The target is a cupin from an unclassified Treponema.

Target sequence: MEGLKGTAFAGEGLLWAYDNKSWCIGIKNFKPANSIESLDCLEVHRATDEIFVHIQGDCCLLMRDKEGSFHGAMMECGSLYKVPLGVWHTTVTKPGAKMVIAEKSGTDMTNSEIMRLDAKEQAAAKAAVKAAGF

Starting binder: MSQYEKLVKAGIASAFMTELKKVNEKLGLKVEDQTPEEAADLAIEYRPEAFADATREQVVEWGRIAFDSLRLYNEKR

Co-folded model of the target and the binder:
């Protein structure tokens, strides 16, 4: 029975495990680019909310508000987090982290943006991640 | 760089990628095989109304911003 076989992903980074042309589901594991040491940018999606479901390990969801201040929260196993459309965010992880993510199909750089953080902003972002318990 | 300038660069990257996607789909090309300079020249040639008021140097600079952003997006996702 095809539907009884799950999709497993033990590799680094993001696997888009399901896509029905309307919405898609990814399995996101740790990669060095998502470490606190590498925290240097944020992303935003203009056409979709993004859903995160925490599975295991240390994952911090980081958002930037309209005033430019950073806010972090450590994810809890089994909890679902929604990053609303238009909110600048990123996830910061340690080795062993795993999340499930969901968004609209076709999300790419035509409807998403990336912002580099300067040194002062990186320090503030990292401080917010640590303040959340990372 | 000011918050405004960062927001402008983010928007430039997305807008450039939108135009480049149209070109690449029409021509059967892939962004992974292109340089910012090649992409800018293709965009100017096949999307002239989108770039009518820009010099080639400006469009190349927008291409560099967009490709840098694309690299980070793919690296961080």
């Amino acid at each position: 029975m095809e539907g009884l076989k799950g999709t497993a992903f033990a590799g680094e980074g993001l696997l888009w495990a399901y896509d029905n042309k309307s919405w898609c589901i990814g399995i996101k594991n740790f990669k060095p680019a998502n470490s606190i040491e590498s925290l240097d940018c944020l992303e935003v999606h203009r056409a979709t909310d993004e859903i995160f479901v925490h599975i295991q390990g240390d994952c911090c969801l980081l958002m930037r508000d309209k005033e430019g201040s950073f806010h972090g929260a450590m994810m809890e196993c089994g909890s679902l987090y929604k990053v609303p459309l238009g909110v600048w965010h990123t996830t910061v992880t340690k080795p062993g982290a795993k999340m499930v993510i969901a968004e609209k199909s076709g999300t790419d750089m035509t409807n998403s943006e990336i912002m580099r953080l300067d040194a002062k902003e990186q320090a503030a972002a990292k401080a917010a991640v640590k303040a959340a318990g990372f | 760089m000011s918050q405004y300038e960062k927001l402008v660069k983010a928007g430039i990257a997305s807008a450039f990628m939108t135009e480049l996607k149209k070109v690449n789909e029409k021509l059967g090309l892939k962004v992974e095989d292109q340089t910012p300079e090649e992409a800018a020249d293709l965009a100017i040639e096949y999307r002239p109304e989108a770039f009518a008021d820009a010099t080639r140097e400006q469009v190349v600079e927008w291409g560099r911003i967009a490709f840098d952003s694309l690299r980070l997006y793919n690296e961080k996702r």

Every structure and every effect on binding here is computed, not measured.

Is predicted binding preserved, improved or reduced following Q3L/Y73F/K76R/R77W?

Result: Greatly reduced. The binder's terminal Arg77 forms salt bridges with the target's Glu43, Glu50 and Glu103. Tryptophan packs nearby but cannot balance their charge, which may be the main cost. Leu3 also gives up a hydrogen bond to target Arg64, and Phe73 loses target His45, while Arg76 keeps most of the lysine's contacts. The starting binder remains the parent sequence.

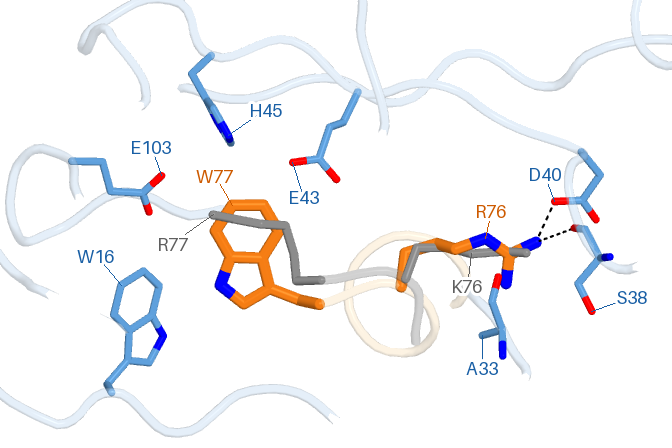
K76R and R77W near target Asp40, Glu43 and Glu103, with old side chains gray, new ones orange and target residues blue. These views use one predicted model apiece and draw its polar contacts as dashes; the text goes by what most predictions agree on, which may be fewer bonds.

Is M1R/S14V likely to hurt the interaction with the target?

Result: Yes, it is predicted to. In the binder's first helix, Ser14 hydrogen-bonds to the backbone of target Met109 and Thr110. Valine has no hydroxyl and rests against target Thr110 and Glu113 instead, and binder Thr18 loses its backbone bond to Thr110 too. Position 1 has little contact either way, so the lost bonds are a plausible cause.

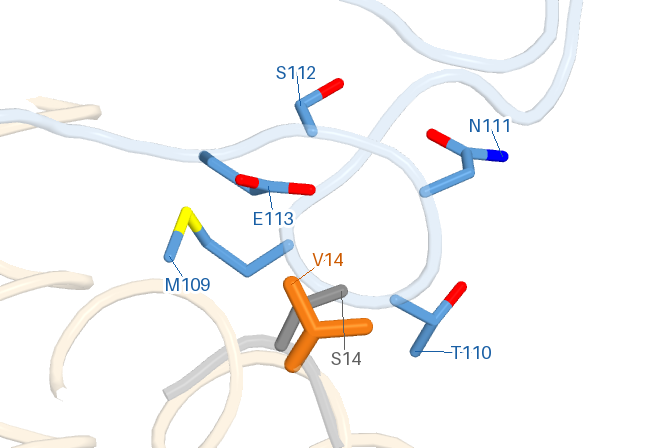
S14V beside target Met109, Thr110 and Glu113.

What's the computed verdict on Q3F/S14P?

Result: Favorable, with stronger predicted binding. Pro14 trades the serine's hydrogen bonds for packing on target Thr110 and Glu113, much as valine does, and Phe3 finds no stable partner. These contacts do not explain the gain, though the binder's third helix does engage more: Ser69 reaches target Ile114 and Arg116, and Leu72 reaches target Cys41. Both swaps enter the parent sequence.

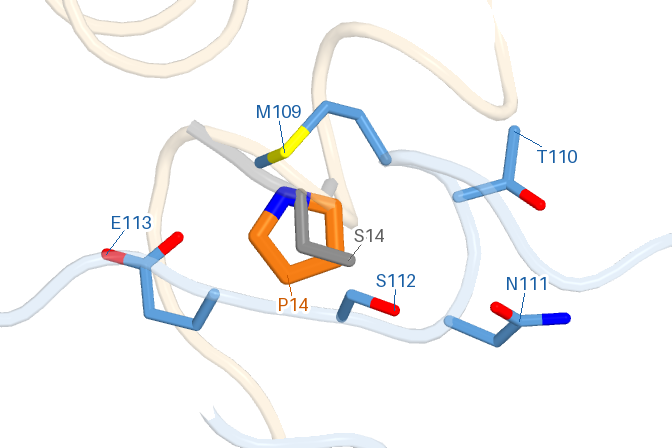
S14P beside target Met109, Thr110 and Glu113.

Would the A54S/R64E/S69A/Y73W variant be a stronger or a weaker candidate?

Result: Stronger, the prediction suggests. In the third helix, Trp73 keeps the tyrosine's contacts with target His45, Asp108, Met109, Ser112 and Ile114, and its larger ring extends to Thr107. Ala69 stays against target Ile114 but gives up the hydrogen bond to Arg116. Binder positions 54 and 64 make no lasting contact.

In this design, binder Phe3 lies against target Arg64, Glu67, Gly68 and Met115, and binder Lys6 regains target Met115 and Asp118. No single swap can take the credit, and all four join the parent sequence.

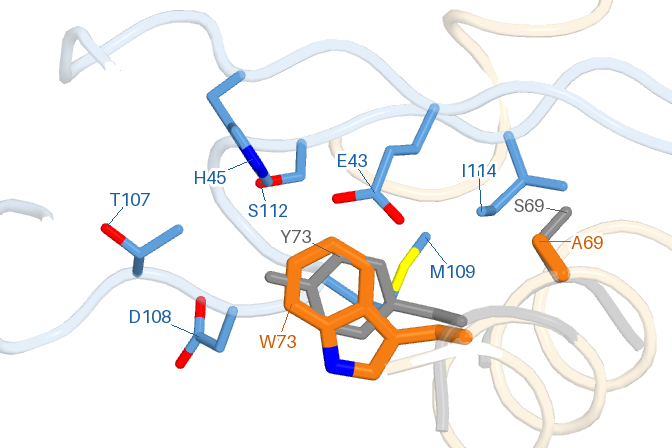
Y73W and S69A near target His45, Thr107, Met109 and Ile114.

Does A13V/D68W/W73F/E75Y preserve, improve or reduce predicted binding?

Result: It reduces it sharply. Binder Asp68 pairs with target Arg116, and tryptophan replaces that salt bridge with packing alone. The smaller Phe73 loses target Thr107 and Asp108, although it picks up Glu43. Tyr75 adds contact with target Ala33, and Val13 stays marginal. The added packing apparently cannot make up for the losses.

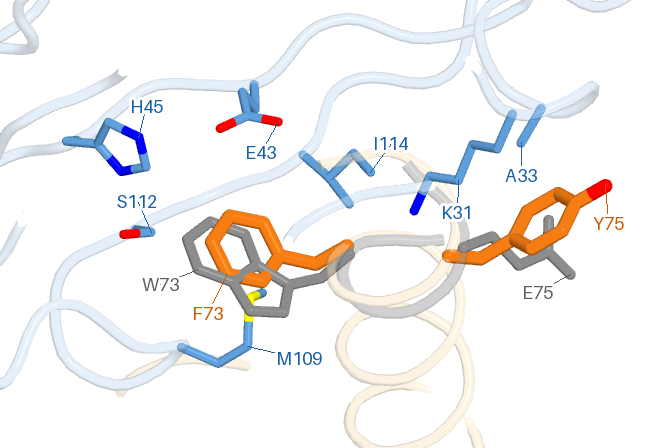
W73F and E75Y near target Lys31, Ala33, His45 and Met109.

Could you tell me whether F3L/K6A is likely to hurt the interaction?

Result: Yes, badly, by the prediction. Binder Lys6 lays its chain along target Met115 and forms salt bridges with Asp118 and Glu121. Alanine is too short and has no charge, and Leu3 holds none of the phenylalanine's contacts. Binder Leu7 and Ala10 also leave target Trp88, suggesting that this end of the first helix comes loose.

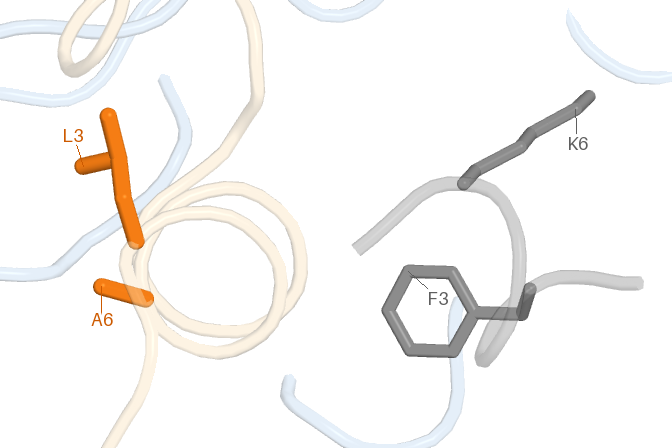
F3L and K6A, with the old binder laid onto the new pose and no target residue close enough to draw.

What's the verdict on G11R/W73Y?

Result: Indifferent, with no real change in predicted binding. Tyr73 keeps all the tryptophan's partners except target Thr107, so either ring seems to suit this site. Arg11 brings a positive charge near target Arg46, with no evident net penalty. The parent sequence keeps Gly11 and Trp73.

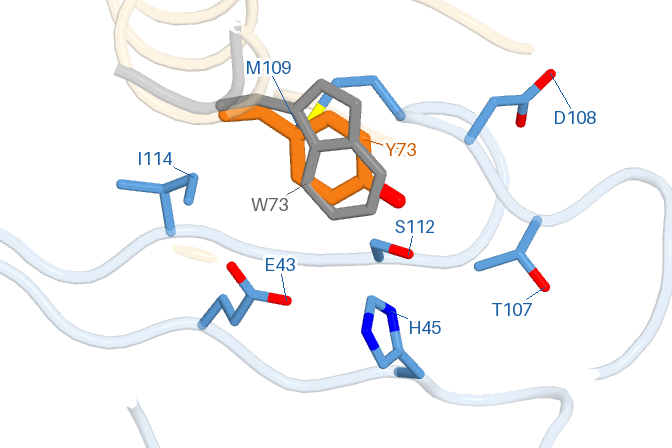
W73Y among target His45, Thr107, Asp108, Met109 and Ile114.

Would F3M/P14S/D68E/R77S make a stronger or a weaker candidate?

Result: Weaker, as modelled. Ser77 keeps the backbone hydrogen bond to target Lys31 but loses the salt bridges to the glutamate cluster. Met3 holds target Arg64 and Met115 but not Glu67 or Gly68. Meanwhile, Glu68 preserves the pairing with target Arg116, and Ser14 restores its bonds to the target backbone, so positions 77 and 3 are the likelier causes.

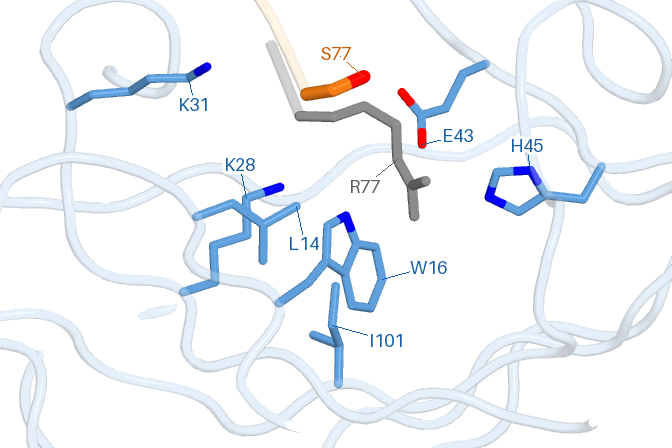
R77S near target Lys28, Lys31, Glu43 and His45.

Is computed binding preserved, improved or reduced following L72E/R77Q?

Result: Much reduced. Binder Leu72 nestles against target Cys41, Ile114 and Arg116. Glutamate, a poor match for a largely nonpolar patch, only grazes the latter two. Gln77 can hydrogen-bond to target Glu43 but offers no charge to the cluster. The binder shifts position, and even its distant Phe3 loses contacts.

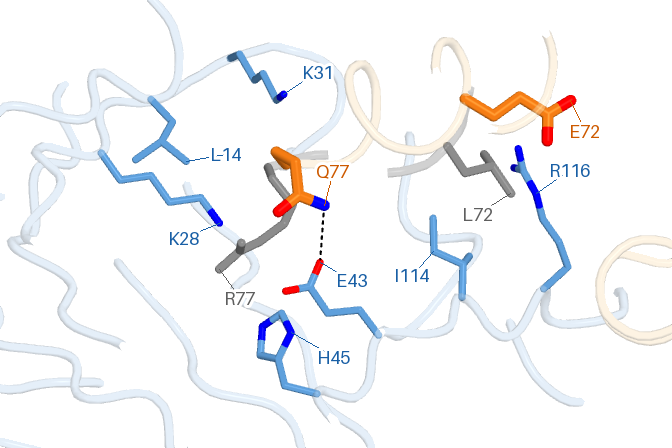
R77Q and L72E near target Glu43, Ile114 and Arg116.

Should we expect F3Q/A13L to hurt the interaction?

Result: Yes, the predicted loss is large. Glutamine, the starting residue at position 3, now holds none of the surface that phenylalanine covers, and binder Lys6 loses target Met115 and its salt bridge with Asp118. Leu13 gains nothing over alanine, which only brushes target Met109. The ring may help seat the first helix, though the bulkier Leu13 could also disturb it.

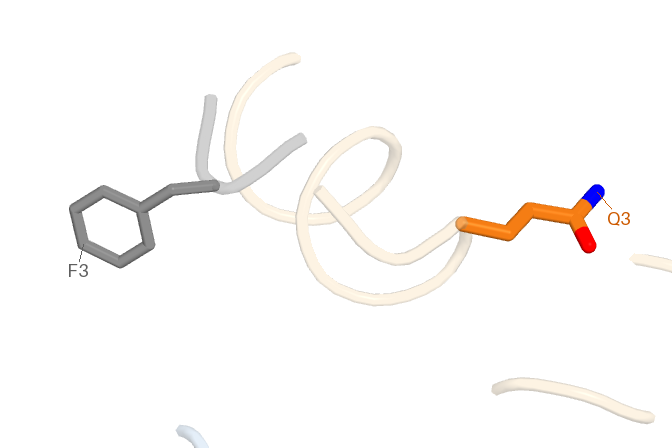
F3Q, with the old binder laid onto the new pose and no target residue near enough to draw.

How does the prediction judge A69L/W73H/E75F/R77W?

Result: Unfavorable, with far weaker predicted binding. The binder cannot be placed with confidence, so its new contacts are unknown. The swaps enlarge the alanine beside target Ile114, shrink the ring at position 73, make position 75 aromatic and remove the charge facing the target's glutamates. Any of these could contribute.

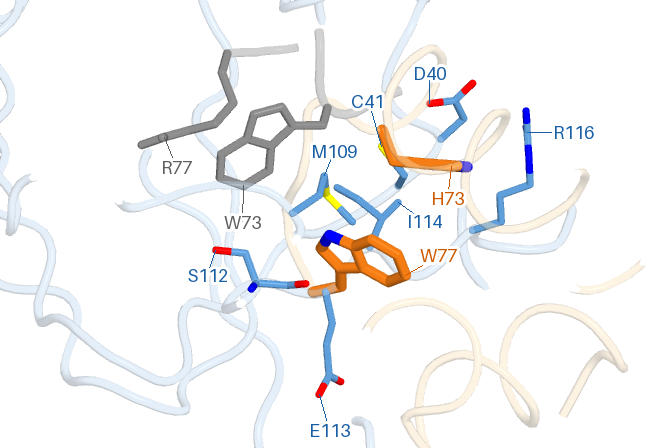
W73H and R77W, with the variant laid onto the parent's pose, near target Cys41, Met109, Ile114 and Arg116.

Would the F3Y/P14L/D68N/R77E variant be a stronger or a weaker candidate?

Result: Far weaker in the prediction, again with no reliable placement. In the parent's arrangement, Glu77 would face the target's glutamates and probably be repelled, while Asn68 would have no charge to offer target Arg116. The effects of Tyr3 and Leu14 cannot be separated from these.

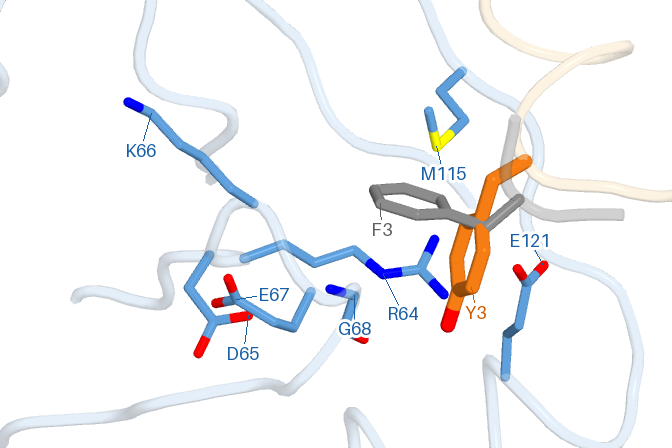
F3Y, with the variant laid onto the parent's pose, near target Arg64, Glu67, Gly68 and Met115.

Does K6Y/R77L leave predicted binding preserved, improved or reduced?

Result: Strongly reduced. Tyr6 spreads across target Met115, Arg116, Leu117 and Glu121 and hydrogen-bonds to the backbone of Asp118, but the lysine's salt bridges are gone. Leu77 touches only target Leu14, abandoning the glutamates. Both swaps remove a positive charge from an acidic site, and wider packing does not appear to compensate.

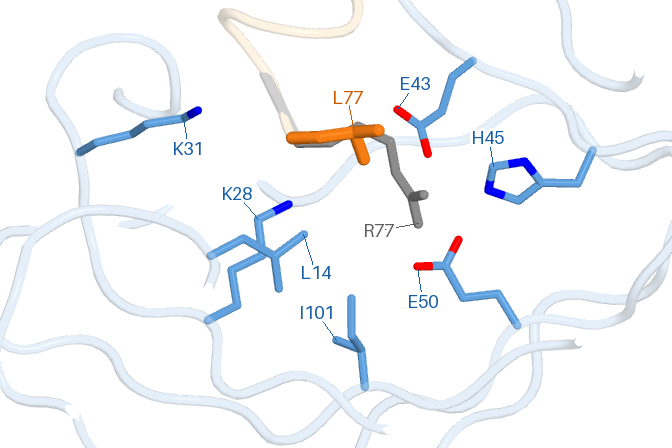
R77L near target Leu14, Glu43 and Glu50.

Is A13L/D68K likely to harm the interaction?

Result: Yes, the computed harm is severe. Lys68 puts a positive charge where aspartate pairs with target Arg116, and the contact disappears. Leu13 again finds no partner, and binder Lys6 slips off target Met115. Charge reversal is a natural explanation, but A13L appears in both this and an earlier steep decline, so it may share the blame.

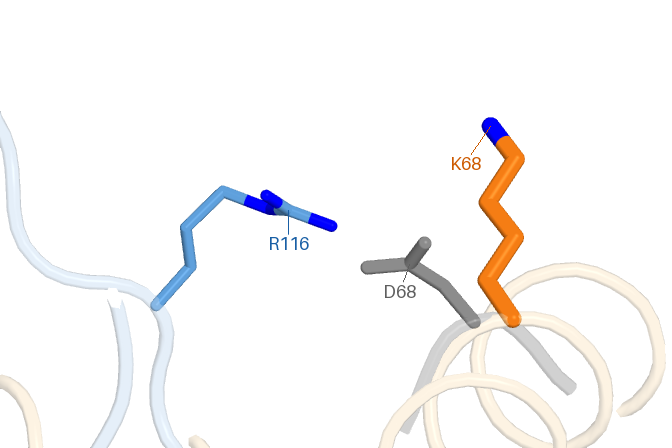
D68K beside target Arg116.

What's the modelled verdict on K6D/L7F/A10N/W73F?

Result: Unfavorable, with weaker predicted binding. Asp6 carries the same charge as target Asp118 and Glu121 and loses contact. Phe7 fails to take over the leucine's place on target Trp88 and Met115, and Asn10 leaves Trp88 and scarcely reaches Glu113. Binder Phe3 loses contacts as well. Phe73 gives up only target Thr107, which points to the first helix as the main problem.

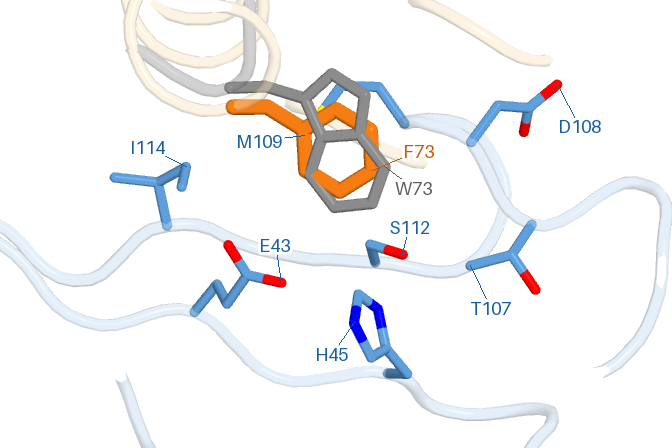
W73F among target His45, Thr107, Met109 and Ile114.

Would F3E/P14S give a stronger or a weaker candidate?

Result: Weaker, by the calculation. Glu3 might seem a good partner for target Arg64, yet it hardly reaches it and leaves the rest of the phenylalanine's patch uncovered. Ser14 recovers its hydrogen bonds to target Met109 and Thr110, but binder Ala10 loses target Trp88 and binder Ala69 loses target Ile114. Here the packing of phenylalanine and proline seems worth more than the polar alternatives.

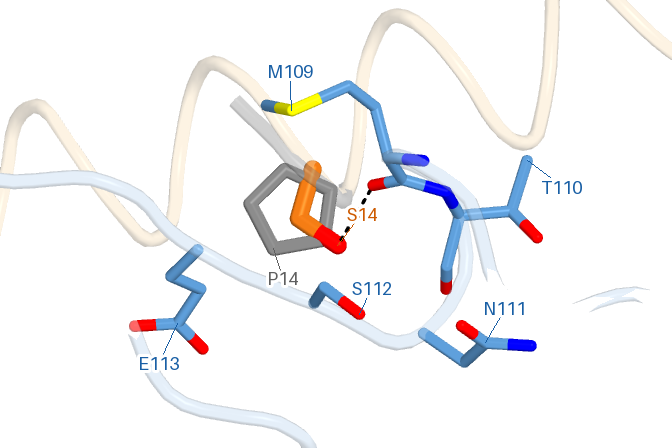
P14S beside target Met109, Thr110 and Glu113.

The best design overall carries Q3F/S14P/A54S/R64E/S69A/Y73W. It has a confidently modelled interface and is predicted to bind far better than the starting binder.

Final sequence: MSFYEKLVKAGIAPAFMTELKKVNEKLGLKVEDQTPEEAADLAIEYRPEAFADSTREQVVEWGEIAFDALRLWNEKR

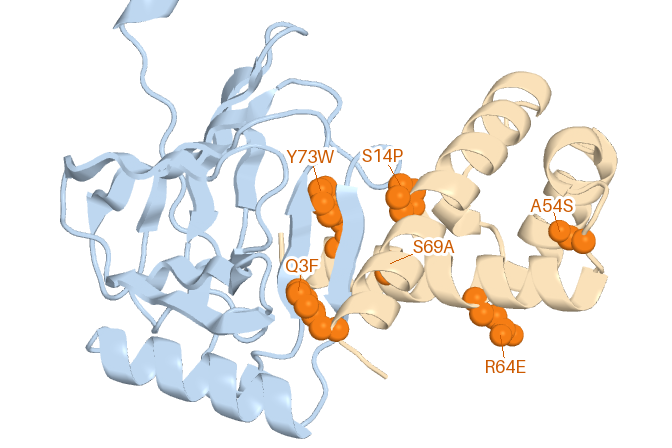
The whole final complex, with the target pale blue, the binder pale orange and side chains that differ from the start as orange spheres.

Since the swaps always come in groups, the advice for any one position is an inference. The predictions favor a binder that matches the target's charges: arginine at 77 for Glu43, Glu50 and Glu103, lysine at 6 for Asp118 and Glu121, and an acidic residue at 68 for Arg116. Binder Lys21 and Lys76 add salt bridges to target Asp108 and Asp40, though their importance is not established.

For packing, the predictions favor phenylalanine at 3, leucine at 7 and alanine at 10 across the target's Arg64, Met115 and Trp88, with proline at 14 against Thr110 and Glu113. In the third helix, they favor leucine at 72 on target Cys41 and Ile114, and tryptophan or tyrosine at 73 between target His45 and Met109.

They disfavor neutralizing or reversing the charges at binder positions 6, 68 and 77, even in exchange for more packing. They also weigh against a charge at 72, a smaller or polar residue at 3 and, less certainly, a larger residue at 13.